Engineer: The site is a helical surface where acidic side chains, arginines and amides surround a few small hydrophobic patches. A binder has to cover those patches while satisfying the polar groups beside them. The target is a Flagellin N-terminal domain-containing protein, and the binder is a nanobody, numbered sequentially along its chain.

Target: MTIGGLTTGTALAYQGHMFNAIHALQNARQQLLAASNNKGGYRDRAIDLVNQAIAAVHEGIEVGADN

Starting nanobody: QVQLVESGGGLVQPGGSLRLSCVASGFTPSIFTVHIMGWFRQAPGKEREGLSRILVGSANITSYSDSVKGRFTISRDNAKNTVYLQMNSLKPEDTAVYYCARRVLDVDTLIPERYWGQGTQVTVSS

Analyst: Every structure and binding outcome here is computed rather than measured. Residues belong to the nanobody unless we assign them to the target.

Engineer: Val34 in CDR1 rests against target Asn51 and Ala55, and Leu110 in CDR3 against target Ile22 and His58. Any binding penalty from p.Val34His + p.Leu110Met?

Analyst: Yes, a large predicted penalty, so the starting design stays. No reliable pose emerges. Histidine may be too bulky and polar for valine's place, but neither mutation is isolated.

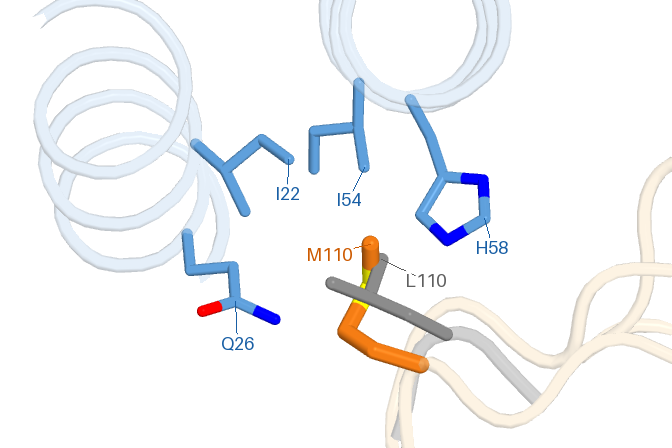
The p.Leu110Met site, with the old side chain gray, the new one orange, and target Ile22, Gln26, Ile54 and His58 blue. In every panel, a dashed line is a polar contact in that particular model; some don't hold up in repeat predictions, and the text doesn't count them.

Engineer: In CDR2, Arg53 forms a salt bridge with target Glu59, and Ile61 grazes target Ala56. What does p.Arg53Asn + p.Ile61Tyr do to affinity?

Analyst: Nothing meaningful in the prediction, so neither is kept. The bridge goes and Val107 leaves target Ile54, while Tyr61 settles against target Ala56. The new packing may offset those losses.

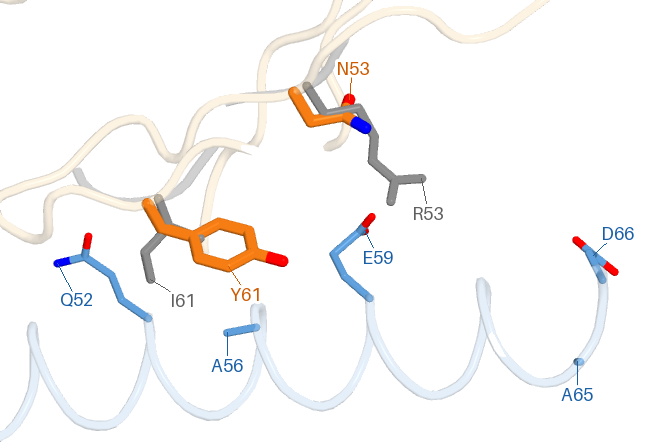
The p.Arg53Asn + p.Ile61Tyr sites with target Gln52, Ala56 and Glu59.

Engineer: Neither Val56 in CDR2 nor Arg114 in CDR3 touches the target steadily. Which way does binding move with p.Val56Leu + p.Arg114Asp?

Analyst: Sharply upward in the prediction, making this the best design so far. Leu56 only brushes target Gln52 and Asp114 has no steady contact, but Gly57 and Ser58 gain backbone hydrogen bonds to target Gln52 and Asp48, respectively. CDR2 may sit better, though either mutation could be responsible.

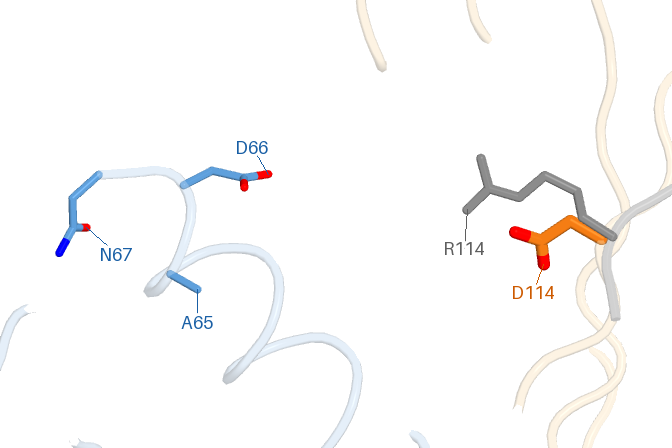
The p.Arg114Asp site with target Ala65, Asp66 and Asn67.

Engineer: Leu56 has that light contact, while Val107 in CDR3 lies against target Arg29, Asn51 and Ile54, with a backbone hydrogen bond to target Gln26. Describe the change from p.Leu56Tyr + p.Val107Tyr.

Analyst: Predicted affinity falls steeply, and the pose becomes uncertain. An aromatic ring may crowd valine's niche, though Tyr56 could contribute.

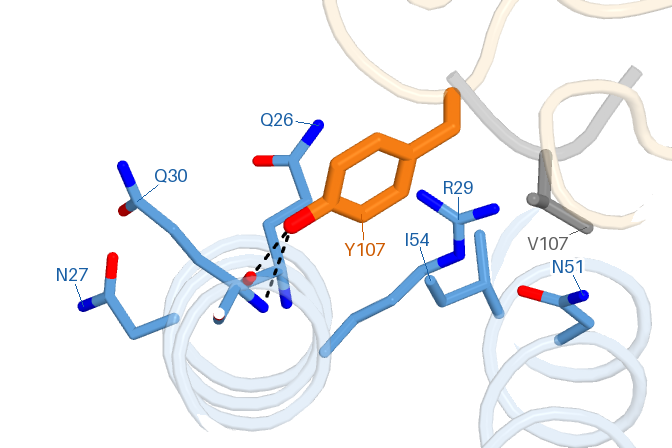
The p.Val107Tyr site with target Gln26, Arg29, Asn51 and Ile54.

Engineer: Ser58 hydrogen-bonds to target Asp48 and Gln52, and Leu110 touches target Ile22. Can I order p.Ser58Phe + p.Leu110Ile without losing binding?

Analyst: Binding is expected to hold steady, though the pair isn't carried forward. Phe58 lies against target Arg45 and Asp48, with backbone bonds to target Asp48 and Gln52. Ile110 reaches target Ile22 and His58. Retaining backbone bonding and aliphatic packing probably explains the tolerance.

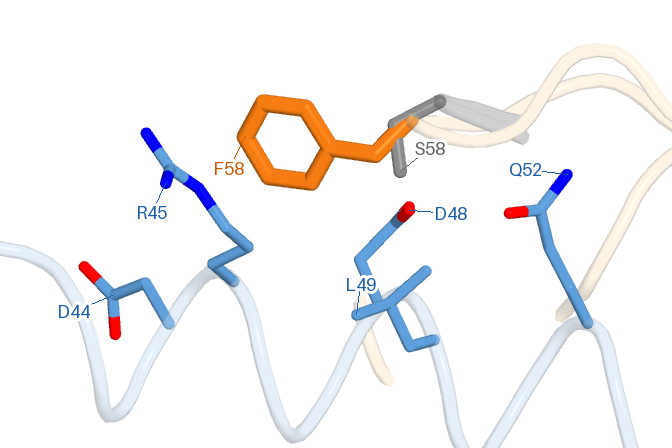
The p.Ser58Phe site with target Arg45, Asp48 and Gln52.

Engineer: Arg53 pairs with target Glu59, and Gly57 has its backbone bond to target Gln52. Any penalty from p.Arg53Met + p.Gly57Lys?

Analyst: Yes, a predicted penalty. Met53 cannot keep the salt bridge. Lys57 makes a new one with target Asp48, but Ser58 loses its backbone bond to that residue. The new charge pair apparently fails to repay the losses.

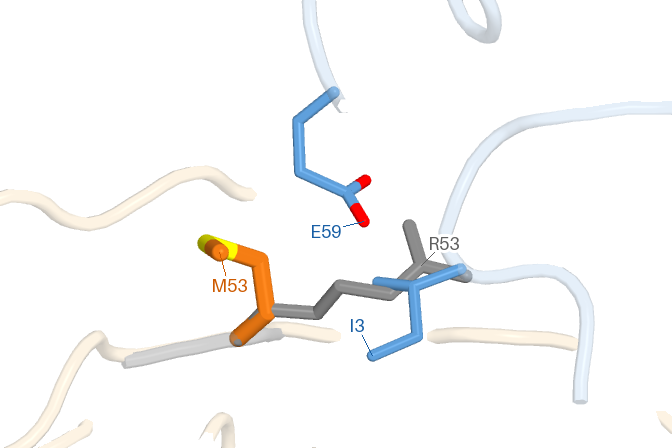
The p.Arg53Met site with target Ile3 and Glu59, the old binder overlaid on the new pose.

Engineer: Leu56 skims target Gln52, while Ser58 bonds to target Asp48 and Gln52. In which direction does p.Leu56Ile + p.Ser58Gly take affinity?

Analyst: It lowers predicted affinity. Ile56 has no steady contact, Gly58 loses serine's hydrogen bonds, and Gly57 loses its own. Removing the hydroxyl and adding flexibility may loosen the loop.

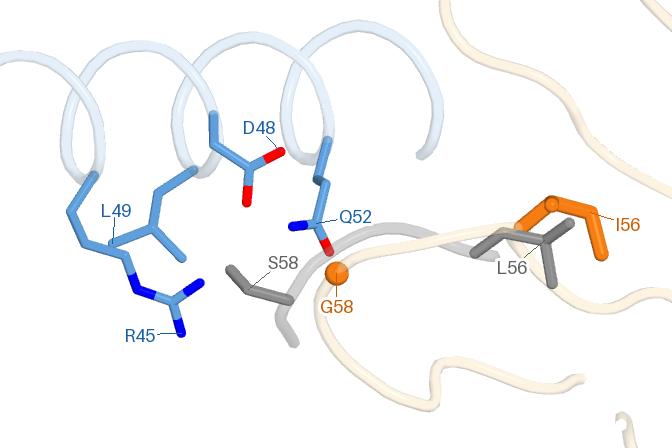
The p.Leu56Ile + p.Ser58Gly sites with target Asp48 and Gln52.

Engineer: Gly57 and Ser58 both bond to target Gln52, and Ser58 also to target Asp48. Which way does binding go with p.Gly57Glu + p.Ser58His?

Analyst: Downward, as modelled. Glu57 hardly reaches target Gln52, and His58 leans on target Asp48 without hydrogen bonding. The lost bonds are a likely cause, and a carboxylate near target Asp48 may add repulsion.

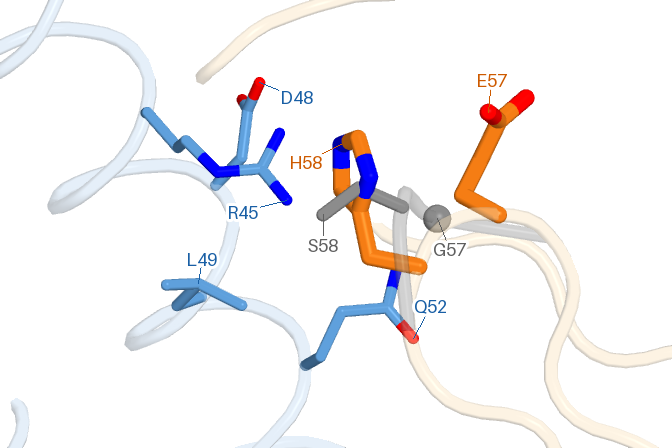
The p.Gly57Glu + p.Ser58His sites with target Arg45, Asp48 and Gln52.

Engineer: Asp108 in CDR3 has a salt bridge to target Arg29 and a backbone bond to target Gln26. Describe the effect of p.Asp108Pro.

Analyst: Predicted affinity holds steady, and Asp108 stays. Proline gives up both interactions and rests against target Arg29, which also loses its bond to Ile31. This salt bridge seems dispensable.

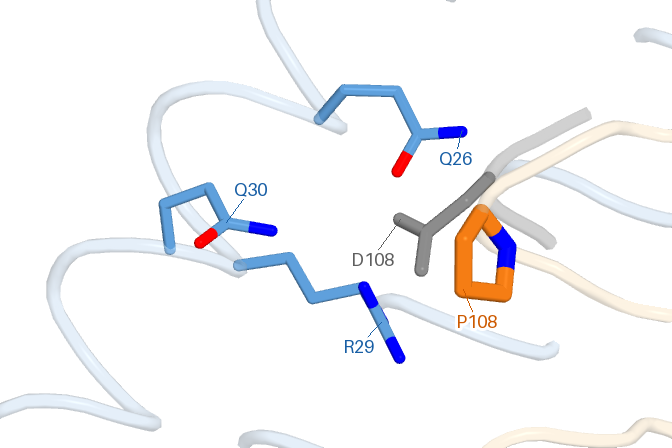
The p.Asp108Pro site with target Gln26, Arg29 and Gln30.

Engineer: Val107 nestles among target Arg29, Asn51 and Ile54. Can I order p.Val107Glu without worrying about binding?

Analyst: No, predicted binding drops greatly, with no dependable pose. Despite the nearby arginine, partly burying a charge against target Ile54 probably costs too much lost hydration.

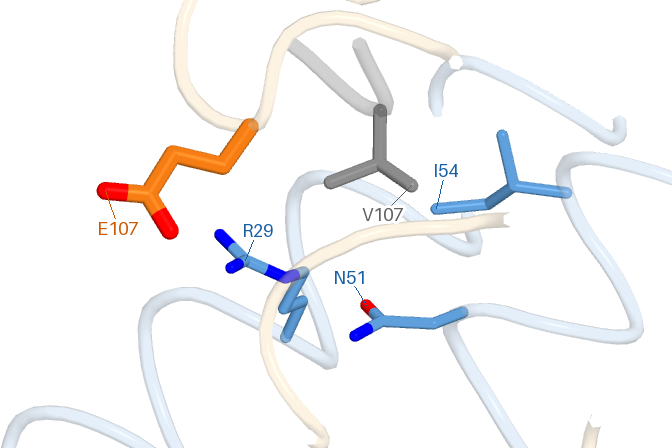
The p.Val107Glu variant overlaid on the earlier pose, with target Arg29, Asn51 and Ile54.

Engineer: Ser30 in CDR1 has no lasting target contact. Any penalty from p.Ser30Asp?

Analyst: None predicted, and no bonus either, so serine stays. Asp30 also makes no steady contact, and its charge presumably remains in water.

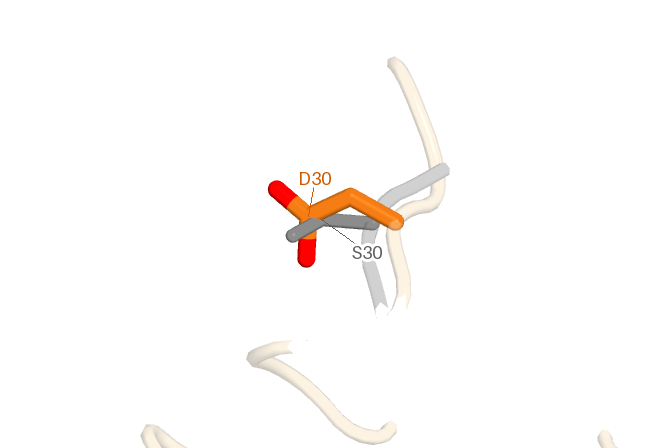
The p.Ser30Asp site, the old binder overlaid on the new pose, with no target residue close enough to draw.

Engineer: Ile31 in CDR1 makes backbone bonds to target Arg29 and Asn51. Arg103 in CDR3 bridges target Glu59 and Glu62. What does p.Ile31Leu + p.Arg103His do to affinity?

Analyst: Lowers it, by the prediction. Leu31 keeps those bonds and adds packing against target Ile47, while His103 loses contact. The likelier cause is histidine, which is shorter than arginine and mostly neutral.

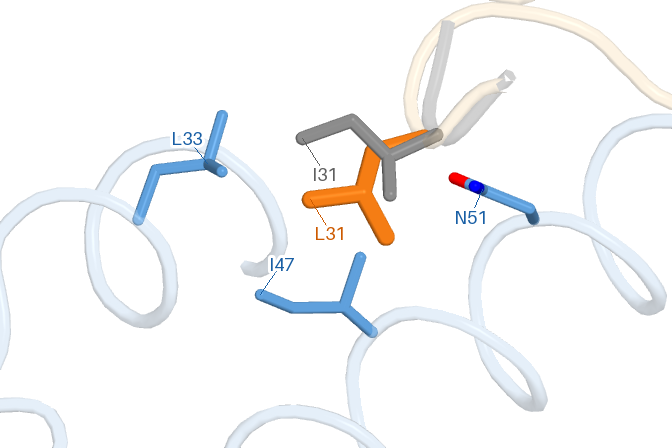
The p.Ile31Leu site with target Leu33, Ile47 and Asn51.

Engineer: Arg103 holds those two glutamates, and Leu110 meets target Ile22. Give the direction of any change for p.Arg103Gly + p.Leu110Phe.

Analyst: Steeply downward for computed binding, and no trustworthy pose remains. Glycine cannot form the salt bridges and phenylalanine may crowd its neighbours, but their effects can't be separated.

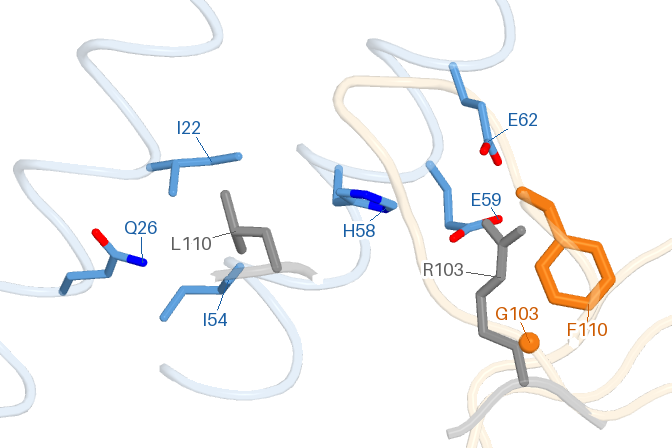
The p.Arg103Gly + p.Leu110Phe variant overlaid on the earlier pose, with target Ile22, His58, Glu59 and Glu62.

Engineer: Leu105 in CDR3 covers target Ala55 and His58, and Leu110 touches target Ile22. Describe the change from p.Leu105Phe + p.Leu110Trp.

Analyst: Predicted affinity falls a long way. Phe105 keeps the same partners, but Trp110 lies across target Asn51, Ile54, Ala55 and His58. The pose shifts, and Ile31 and Val107 lose their backbone bonds. The added bulk probably pushes the nanobody out of register.

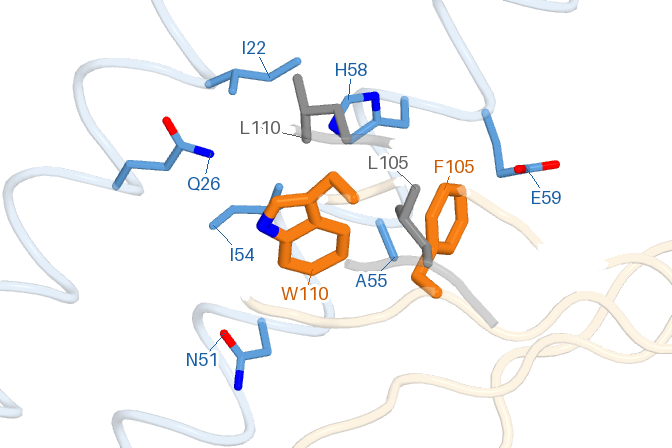
The p.Leu105Phe + p.Leu110Trp sites with target Ile22, Asn51, Ile54, Ala55 and His58.

Engineer: Leu55 in CDR2 presses against target Gln52. Can I order p.Leu55Ser without losing binding?

Analyst: Yes, binding is predicted to hold, though the mutation isn't kept. Ser55 hydrogen-bonds to target Gln52, perhaps compensating for the lost packing and for Gly57 losing its bond there.

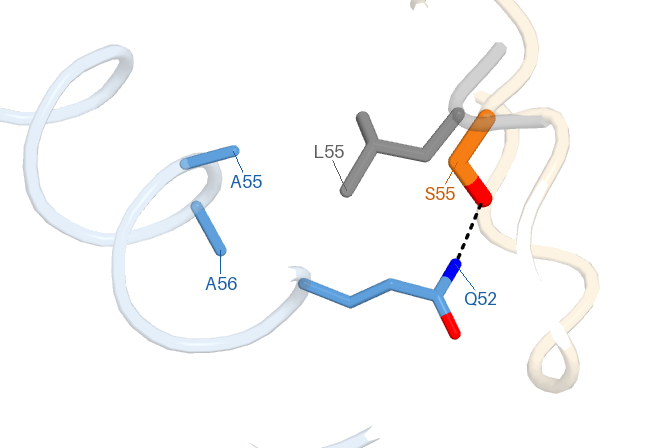
The p.Leu55Ser site with target Gln52, Ala55 and Ala56.

Engineer: Leu56 grazes target Gln52, and Gly57 bonds to it. Any penalty from p.Leu56Ile + p.Gly57Ser?

Analyst: Yes, modelled binding weakens. Ile56 loses contact, and although Ser57 hydrogen-bonds to target Gln52, Ser58 loses its backbone bond to target Asp48. Either mutation could disturb the loop shape that bond needs.

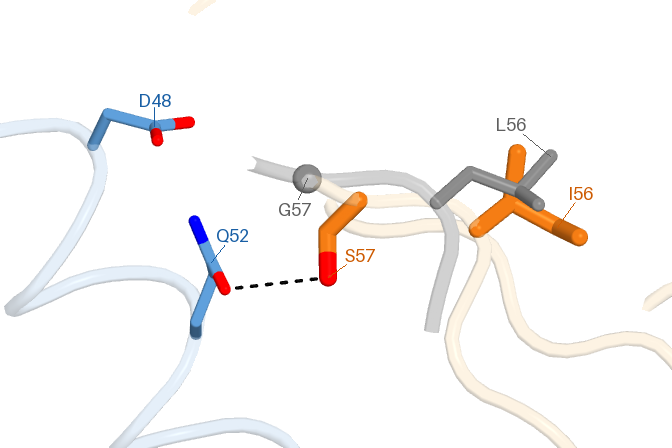
The p.Leu56Ile + p.Gly57Ser sites with target Asp48 and Gln52.

Engineer: Phe32 in CDR1 only just reaches target Arg29. What does p.Phe32Asn do to affinity?

Analyst: Raises it in the prediction, and this becomes the best design so far. Asn32 hydrogen-bonds to target Arg29, and Ile31 gains packing against target Ile47. An amide oxygen probably suits the arginine better than a loosely placed ring.

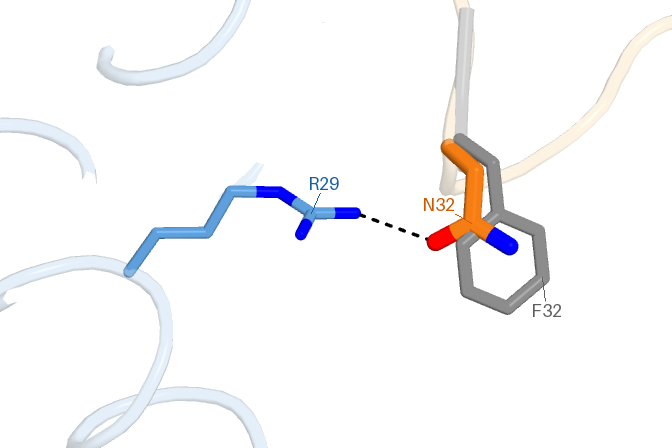
The p.Phe32Asn site with target Arg29.

Engineer: Val107 still contacts target Gln26, Arg29, Asn51 and Ile54. Which way does binding move with p.Val107Tyr alone?

Analyst: Far downward, as predicted. Tyr107 keeps those partners, but Ile31 and Val34 lose their interactions with target Asn51, and Ile31 leaves target Ile47. The ring seems to fit at CDR1's expense, despite added CDR2 contacts.

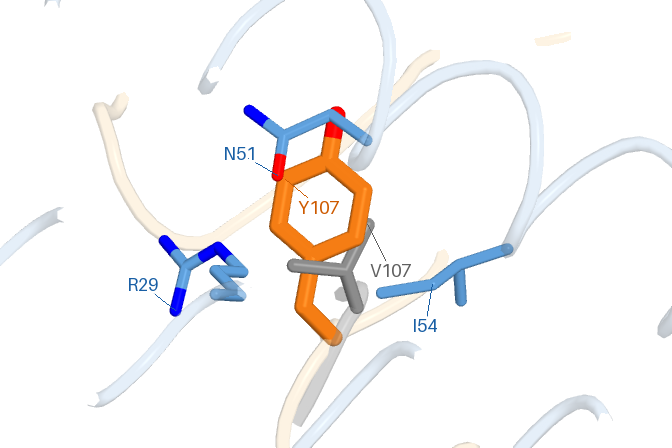
The p.Val107Tyr site with target Arg29, Asn51 and Ile54.

Engineer: Leu55 rests on target Gln52, while Asp108 bonds to target Gln26 and pairs with target Arg29. Describe the change from p.Leu55Ile + p.Asp108Thr.

Analyst: Predicted affinity rises, and both are kept. Ile55 covers target Gln52, Ala55 and Ala56. Backbone bonds to target Gln52 now involve Ile55, Leu56 and Ala59 instead of Gly57. Thr108 retains the backbone bond but loses the salt bridge. A snugger CDR2 is a plausible reason, though neither mutation is tested alone.

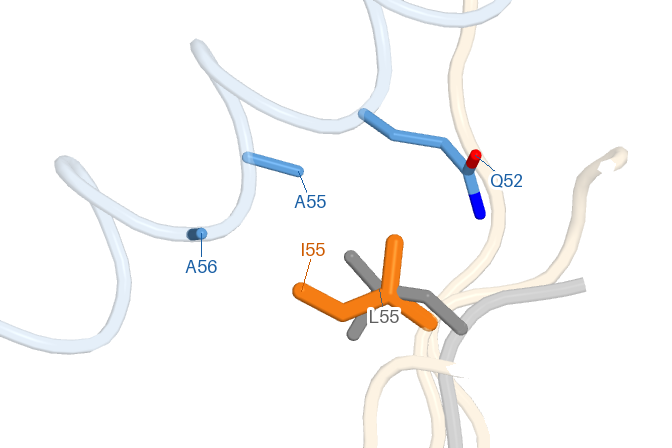
The p.Leu55Ile site with target Gln52, Ala55 and Ala56.

Engineer: Which design ranks best overall?

Analyst: The one carrying p.Phe32Asn + p.Leu55Ile + p.Val56Leu + p.Asp108Thr + p.Arg114Asp. It is predicted to bind far better than the start, with a confidently modelled interface.

Its sequence: QVQLVESGGGLVQPGGSLRLSCVASGFTPSINTVHIMGWFRQAPGKEREGLSRIILGSANITSYSDSVKGRFTISRDNAKNTVYLQMNSLKPEDTAVYYCARRVLDVTTLIPEDYWGQGTQVTVSS

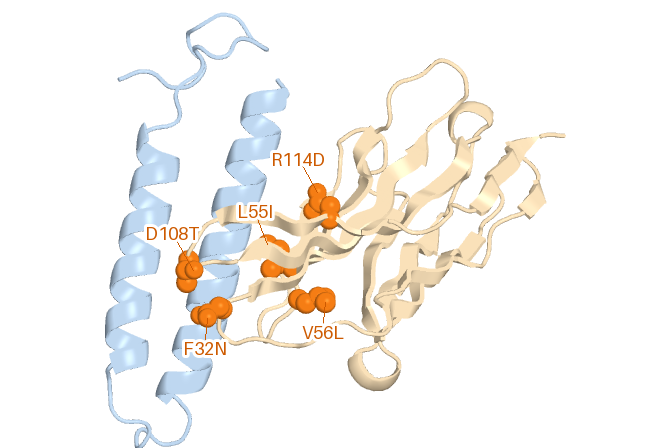
The final complex, with the target pale blue, the binder pale orange and side chains that differ from the start as orange spheres.

Engineer: What does this target want from a binder?

Analyst: In CDR3, the predictions favor compact hydrophobic side chains: Val107 against target Asn51 and Ile54, Leu105 over target Ala55 and His58, and leucine or isoleucine at 110 by target Ile22. They also favor Arg103 facing target Glu59 and Glu62, whereas position 108 needs no charge.

In CDR1, they favor Asn32 as a hydrogen-bond partner for target Arg29, with Val34's packing and Ile31's backbone bonds intact. In CDR2, they favor Ile55, Leu56 and Gly57 in a loop making backbone bonds to target Gln52 and Asp48. The bond between position 58 and target Asp48 follows the outcomes closely, while Gly57's own bond appears replaceable.

The clearest things to avoid are tyrosine and glutamate at 107. Paired mutations also argue, less directly, against aromatics at 105 and 110, histidine at 34, and replacing Gly57 or Arg103. An added contact tends not to help predicted binding when it displaces the backbone bonds that seat the loops.